# Reading a nanobody interface through its mutations

The target is a DUF2089 domain-containing protein from Planctomycetota.

Target sequence: MALHPLESLSVEDKEFVLRFVLASGSLKDVAQAYGVSYPTLRTRLDQLIARLNEIAAGRTPDPMAELIASMVDRGQLGTKEAMRLLTTHRQSLAQTKEEQRG

Starting nanobody, numbered sequentially along the chain: QVQLVESGGGLVQAGDSLRLSCAASGRESDIKSMGWFRQAPGKERERVASIVLDIAIADYADSVKGRFTISRDNAKRTLYLQMNTLKPEDTAVYYCAALYKRKWQYWGQGTQVTVSS

Every structure and outcome here is a computed prediction, and none has been checked in the laboratory.

## Variant 1: D59->Q

What happens when D59, in the binder's CDR2 loop, becomes a longer, neutral glutamine?

Result: The variant scores below the starting design, which remains the reference, the best design so far. D59 rests against target V36, S37 and T40, hydrogen bonding to S37, its backbone and T40. With glutamine, the binder cannot be placed reliably, which suggests that a short carboxylate suits this cluster of hydrogen bond donors.

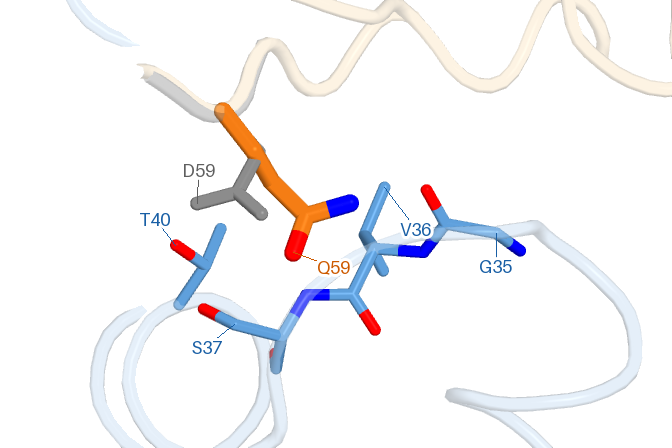
D59->Q laid onto the earlier pose near target G35, V36, S37 and T40, with the old side chain gray, the new one orange and target residues blue. In every panel, a dashed line is a polar contact in that particular model; only those that persist from model to model count as bonds in the text.

## Variant 2: K32->V

How does the binder fare with valine in place of K32 in CDR1?

Result: It scores level with the reference, and the mutation is not kept. Lysine lies against target Y34, close to the similarly charged target R19. Valine preserves the Y34 contact and removes the charge, so any relief from repulsion seems too small to matter or is offset elsewhere.

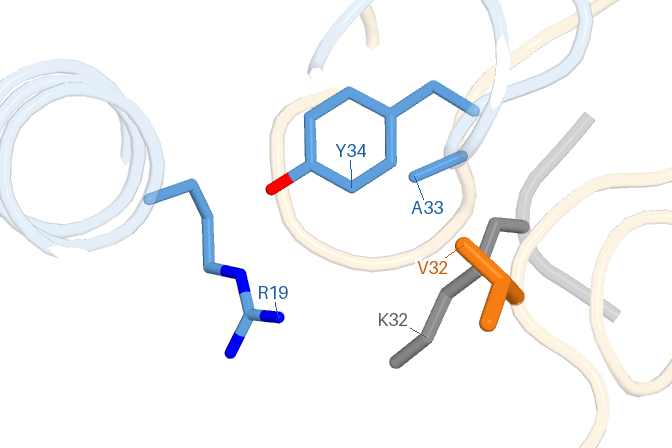
K32->V beside target R19, A33 and Y34.

## Variant 3: D59->H

What does a histidine ring do at binder position 59?

Result: This variant is inferior by the score, so aspartate stays. No dependable binding arrangement emerges. Histidine can form hydrogen bonds, but its bulky, mostly neutral ring probably cannot reproduce those that aspartate makes with target S37 and T40.

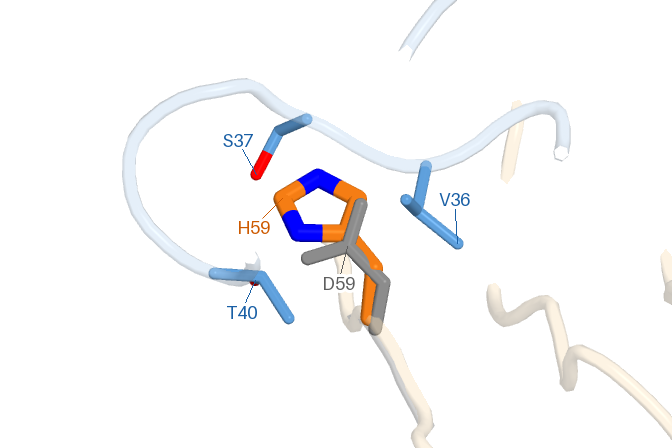
D59->H laid onto the earlier pose, with target V36, S37 and T40.

## Variant 4: D59->N and W104->I

What if binder D59 becomes asparagine while W104, in CDR3, becomes isoleucine?

Result: The pair scores far below the reference and is dropped. Asparagine keeps roughly the shape of aspartate without its charge, while isoleucine removes the broad ring that covers target G35. The binder's placement becomes uncertain, and either mutation or both could be responsible.

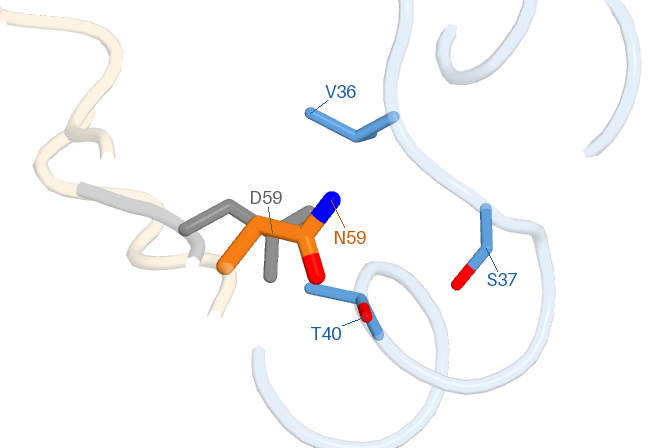
D59->N with target V36, S37 and T40.

## Variant 5: I55->M

What follows from exchanging the branched I55 in the binder's CDR2 for methionine?

Result: The mutation is predicted to stabilize the complex, and M55 enters the reference. Isoleucine contacts target E15 and F16, and its backbone hydrogen bonds to target R44. Methionine keeps all of this and also reaches target R19 and Y34, so its long, flexible side chain plausibly fills the space between these helical residues better. Elsewhere, binder I57 gains contact with target L41, while binder R102 loses its hydrogen bond to the backbone of target D29.

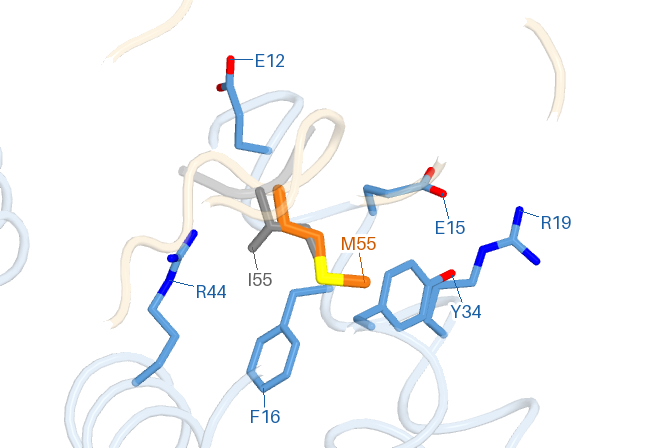
I55->M among target E12, E15, F16, R19, Y34 and R44.

## Variant 6: D54->T

Does it matter if the neighboring binder residue, D54, becomes threonine?

Result: The score is essentially unchanged, and the reference stands. Aspartate sits against target E15, putting like charges together. Threonine keeps the contact without the charge, and binder R102 gains a salt bridge to target D29. Both changes look helpful, so the contacts do not explain the tie.

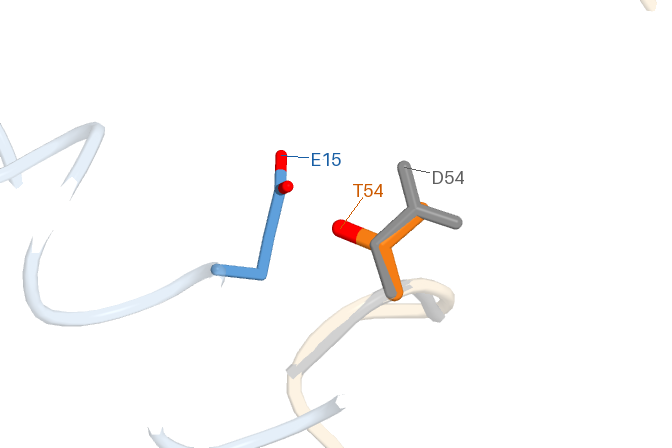
D54->T next to target E15.

## Variant 7: K32->D

What does reversing the charge at binder position 32, from lysine to aspartate, do?

Result: The variant is superior by the score, so D32 is carried forward with M55. Both the old and the new residue touch target Y34. Binder R102 gains a salt bridge to target D29, but that also appears in variant 6 without benefit. A negative charge may suit the neighborhood of target R19 better than lysine or valine does, although no direct contact establishes this.

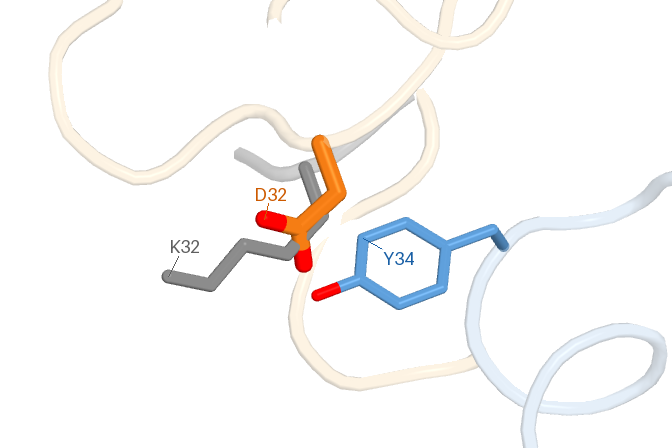
K32->D next to target Y34.

## Variant 8: S50->R and I51->H

How does the binder respond to arginine at 50 and histidine at 51, both in CDR2?

Result: Together they are predicted to destabilize the complex greatly, and neither is kept. S50 hydrogen bonds to the backbone of target G35. Arginine bonds to the backbones of both Y34 and G35, but the binder shifts. Binder N74 gains a hydrogen bond to target E12, while binder D32 and S33 let go of target Y34 and binder V52 leaves target V36. Position 51 has no lasting target contact in either form. Crowding by arginine is a plausible cause, though histidine could also disturb the loop.

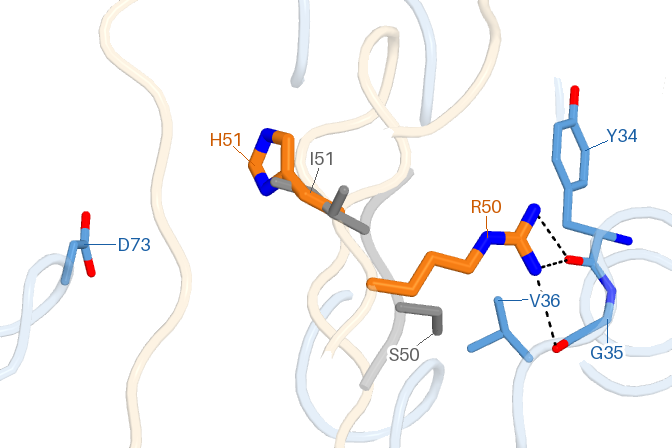
S50->R and I51->H with target Y34, G35, V36 and D73.

## Variant 9: D54->Q and D59->P

Suppose binder D54 becomes glutamine and D59 becomes proline: where does the variant land?

Result: It scores far below the reference and is discarded. The aspartates meet target E15 and the target's V36 to T40 stretch, respectively, but the variant has no trustworthy placement. Proline cannot make the side-chain hydrogen bonds of D59, which makes it the likelier cause, though its effect is not isolated.

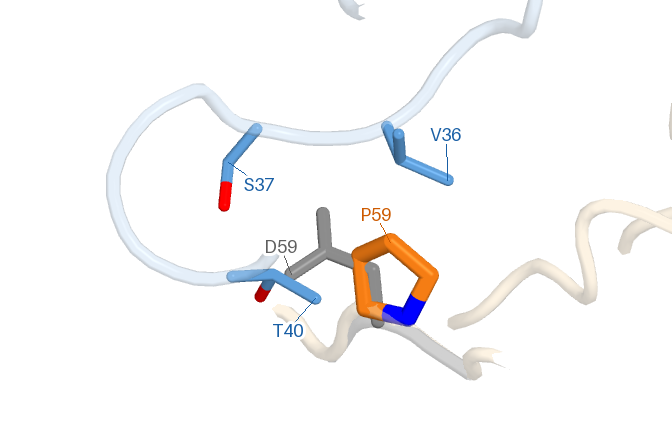
D59->P laid onto the earlier pose, with target V36, S37 and T40.

## Variant 10: L99->A

What is the effect of shortening L99, in the binder's CDR3, to alanine?

Result: Alanine is inferior by the score, and leucine stays. Leucine leans on the ring of target Y34, whereas alanine makes no steady contact. The binder shifts and its R102 moves onto Y34, while D32 and S33 lose that residue and S50 loses its bond to target G35. Leucine appears to help seat the surrounding loops.

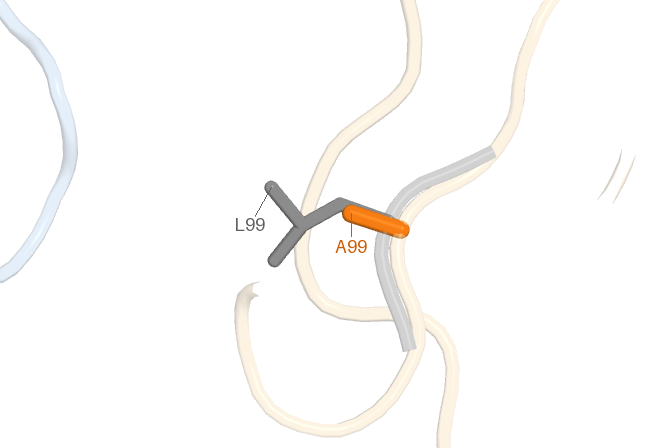
L99->A with the old binder laid onto the new pose and no target residue near enough to draw.

## Variant 11: D54->S and A58->P

What comes of placing serine at 54 and proline at 58 in the binder's CDR2?

Result: The pair scores above the reference, and both mutations are carried forward. Serine keeps the contact with target E15 without the like charge. Alanine only grazes target T40, and proline grazes T40 and R44. Meanwhile, binder S50, I57 and R102 lose their links to target G35, L41 and D29, respectively, so the contacts alone do not explain the gain. Proline may stiffen the loop and serine may ease repulsion, but neither can be credited separately.

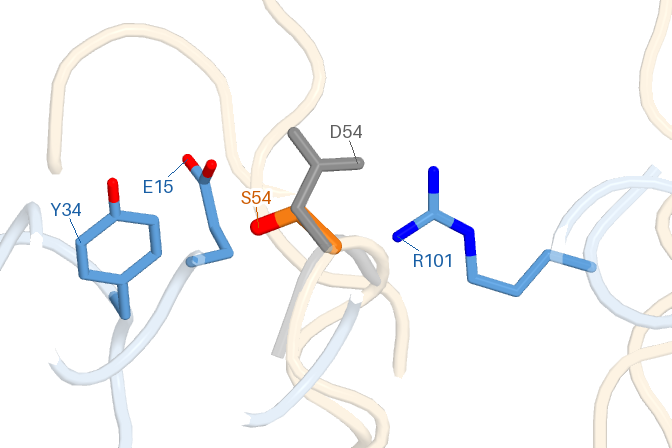
D54->S with target E15, Y34 and R101, the old binder laid onto the new pose.

## Variant 12: A56->N

How does a polar asparagine compare with A56 in the binder's CDR2?

Result: The two are about equal by the score, so alanine is retained. Both touch target E12, but the variant lacks the hydrogen bond from this position's backbone to target R44. That bond seems either dispensable or compensated for.

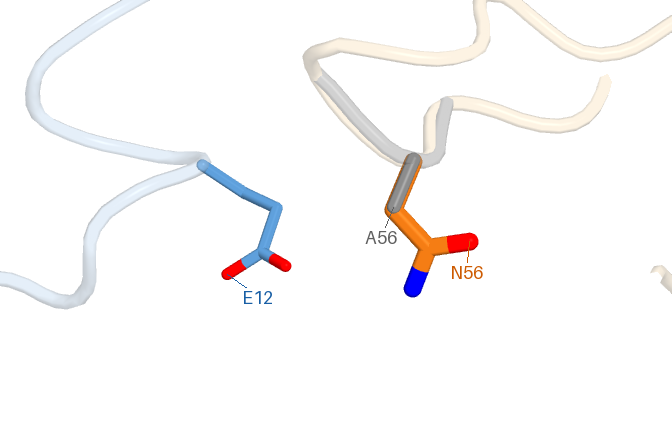
A56->N beside target E12.

## Variant 13: D59->R

What if binder D59 becomes a long, positive arginine?

Result: A large destabilization of the complex is predicted, and the reference is unchanged. The binder docks differently, with position 59 leaving target V36, S37 and T40 to lie against target E66, A69 and S70. Arginine forms salt bridges with target E66 and D73, but these apparently cannot make up for the original hydrogen bond network.

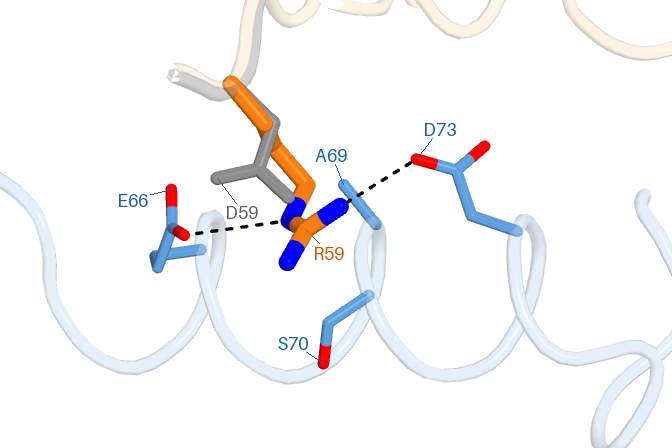
D59->R with target E66, A69, S70 and D73, the old binder laid onto the new pose.

## Variant 14: D59->T

And what if the same binder position takes a small, polar threonine?

Result: The variant is far inferior by the score and is set aside. The binder shifts, and threonine merely brushes target E66, A69 and D73. Binder M55 and A56 also lose target E15 and E12, respectively. Being small and polar is evidently not enough, and D59 seems to hold the rest of CDR2 in register.

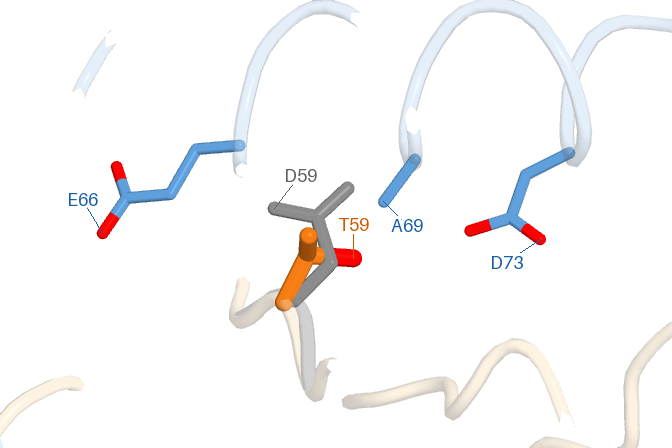
D59->T with target E66, A69 and D73, the old binder laid onto the new pose.

## Variant 15: S54->Y and P58->R

How do tyrosine at binder position 54 and arginine at 58 perform?

Result: They score below the reference, which keeps S54 and P58. Where serine sits against target E15, tyrosine only skims E12 and E15. Arginine makes glancing contact with target T40 and R74. Binder V52 loses target V36, although binder R47, S50 and R102 gain contacts with target V36, G35 and D29, respectively. A poorer fit at 54 or a looser loop without proline could explain the decline.

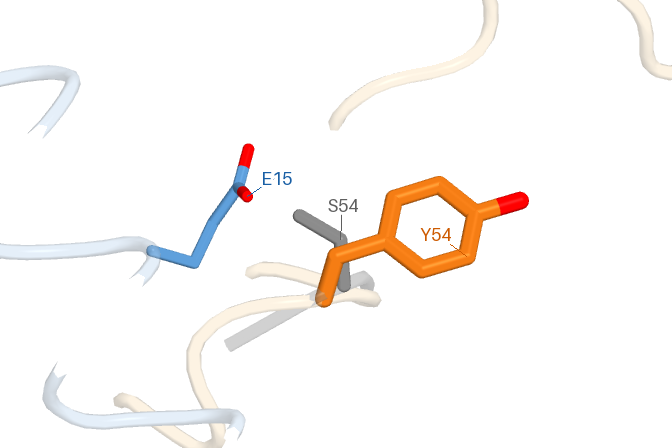
S54->Y near target E15, the old binder laid onto the new pose.

## Variant 16: I57->E

What happens when I57, in the binder's CDR2, becomes glutamate?

Result: The mutation is predicted to destabilize the complex markedly and is not adopted. Isoleucine lies along target R44. Glutamate forms a salt bridge with that arginine and touches target T40, but binder D59 no longer nestles against T40, and binder M55 and A56 lose target E15 and E12. The ion pair probably fails to repay the cost of partly burying a charge and disturbing the loop.

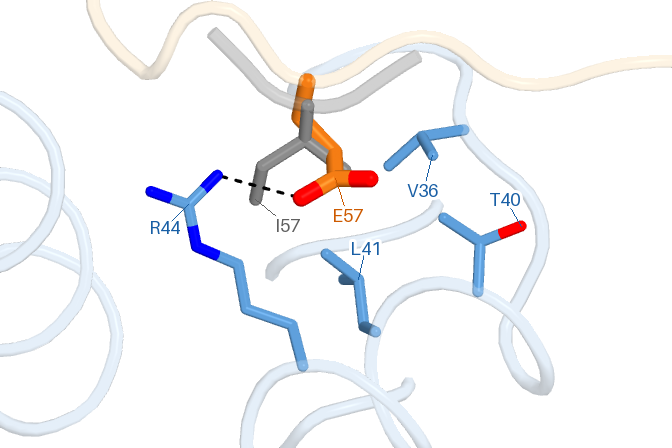
I57->E among target V36, T40, L41 and R44.

## Variant 17: L99->S

What does serine do in place of binder L99?

Result: It scores far below leucine, which remains. The contact from 99 to target Y34 disappears and the binder shifts, separating its D32 and S33 from Y34 and its V52 from target V36. New contacts from binder R102 to target A33 and Y34, and from binder I57 to target L41, do not rescue it. Together with the alanine variant, this points to a need for hydrophobic bulk.

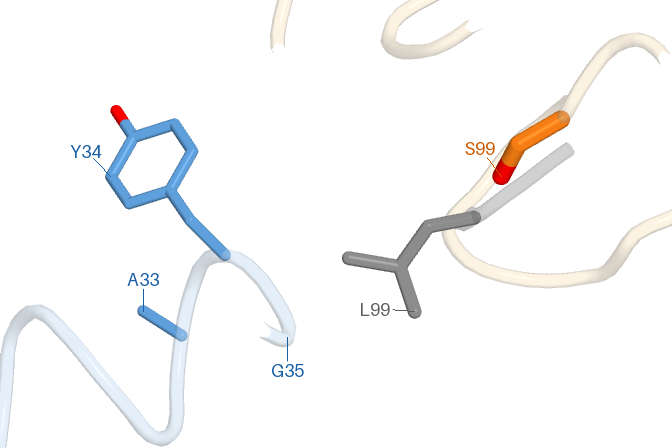
L99->S with target A33, Y34 and G35.

## Variant 18: L53->I and M55->E

Where do isoleucine at 53 and glutamate at 55, both in CDR2, leave the binder?

Result: The variant is much inferior by the score, and both mutations are dropped. Neither residue at 53 steadily touches the target. Glutamate at 55 contacts target E12 and F16 and forms a salt bridge with R44, but gives up methionine's contacts with E15, R19 and Y34. Binder D32 also trades target Y34 for a salt bridge with R19. Lost packing likely outweighs the new ion pairs, though I53 may contribute.

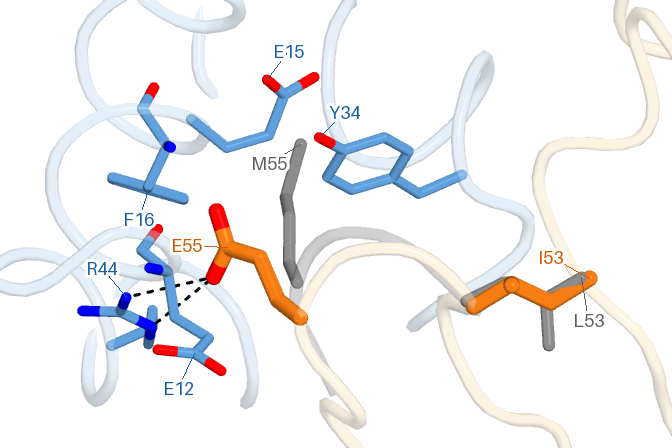
M55->E and L53->I with target E12, E15, F16, Y34 and R44, the old binder laid onto the new pose.

## Variant 19: S50->K and R102->S

What results when binder S50 becomes lysine and R102, in CDR3, becomes serine?

Result: The pair scores far below the reference and is not kept. S50 is only lightly in touch with target G35, while lysine hydrogen bonds to the backbones of Y34 and G35. Serine at 102 loses arginine's contact with target A33. As in variant 8, the binder shifts, pulling its D32 and S33 off target Y34 and its V52 off target V36. The resemblance suggests that a long side chain at 50 acts as a wedge, though neither variant tests it alone.

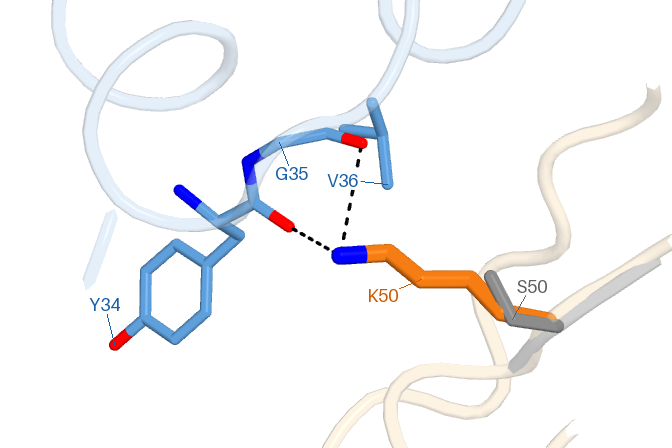
S50->K with target Y34, G35 and V36, the old binder laid onto the new pose.

## The final design and what the target favors

The best design overall is variant 11, which carries K32->D, D54->S, I55->M and A58->P. It scores far above the starting nanobody, and its interface is predicted with confidence.

Final sequence: QVQLVESGGGLVQAGDSLRLSCAASGRESDIDSMGWFRQAPGKERERVASIVLSMAIPDYADSVKGRFTISRDNAKRTLYLQMNTLKPEDTAVYYCAALYKRKWQYWGQGTQVTVSS

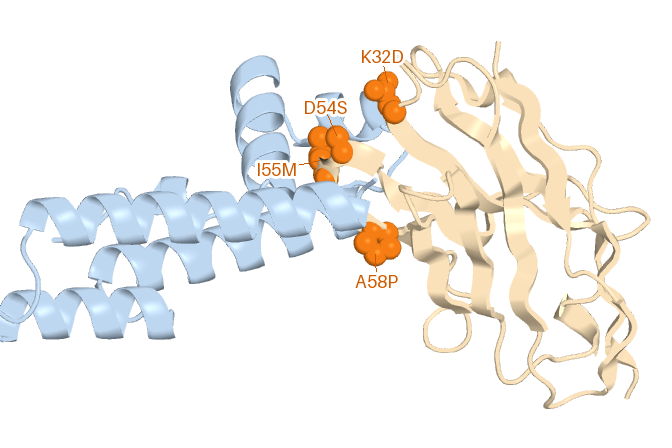
The whole final complex, with the target pale blue, the binder pale orange and the side chains that differ from the start as orange spheres.

The predictions favor a binder anchored through CDR2. Aspartate at 59 hydrogen bonds to target S37 and T40, and every variant that replaces it scores lower. Position 55 favors a long, flexible, nonpolar methionine spanning target E15, F16, R19 and Y34, and position 57 favors hydrophobic isoleucine against target R44. Around target Y34, the bulk of binder L99 appears to support the packing of D32 and V52 and the hydrogen bond from S33.

At the edges, the predictions prefer aspartate to lysine at binder position 32, and serine at 54 together with proline at 58, while 56 accepts either alanine or asparagine. They argue against small residues at 99 and glutamate at 57. On the less certain evidence of paired mutations, they also disfavor glutamate at 55 and long, positive side chains at 50. For this target, a new salt bridge or hydrogen bond is predicted to be a poor trade when it displaces the existing close fit.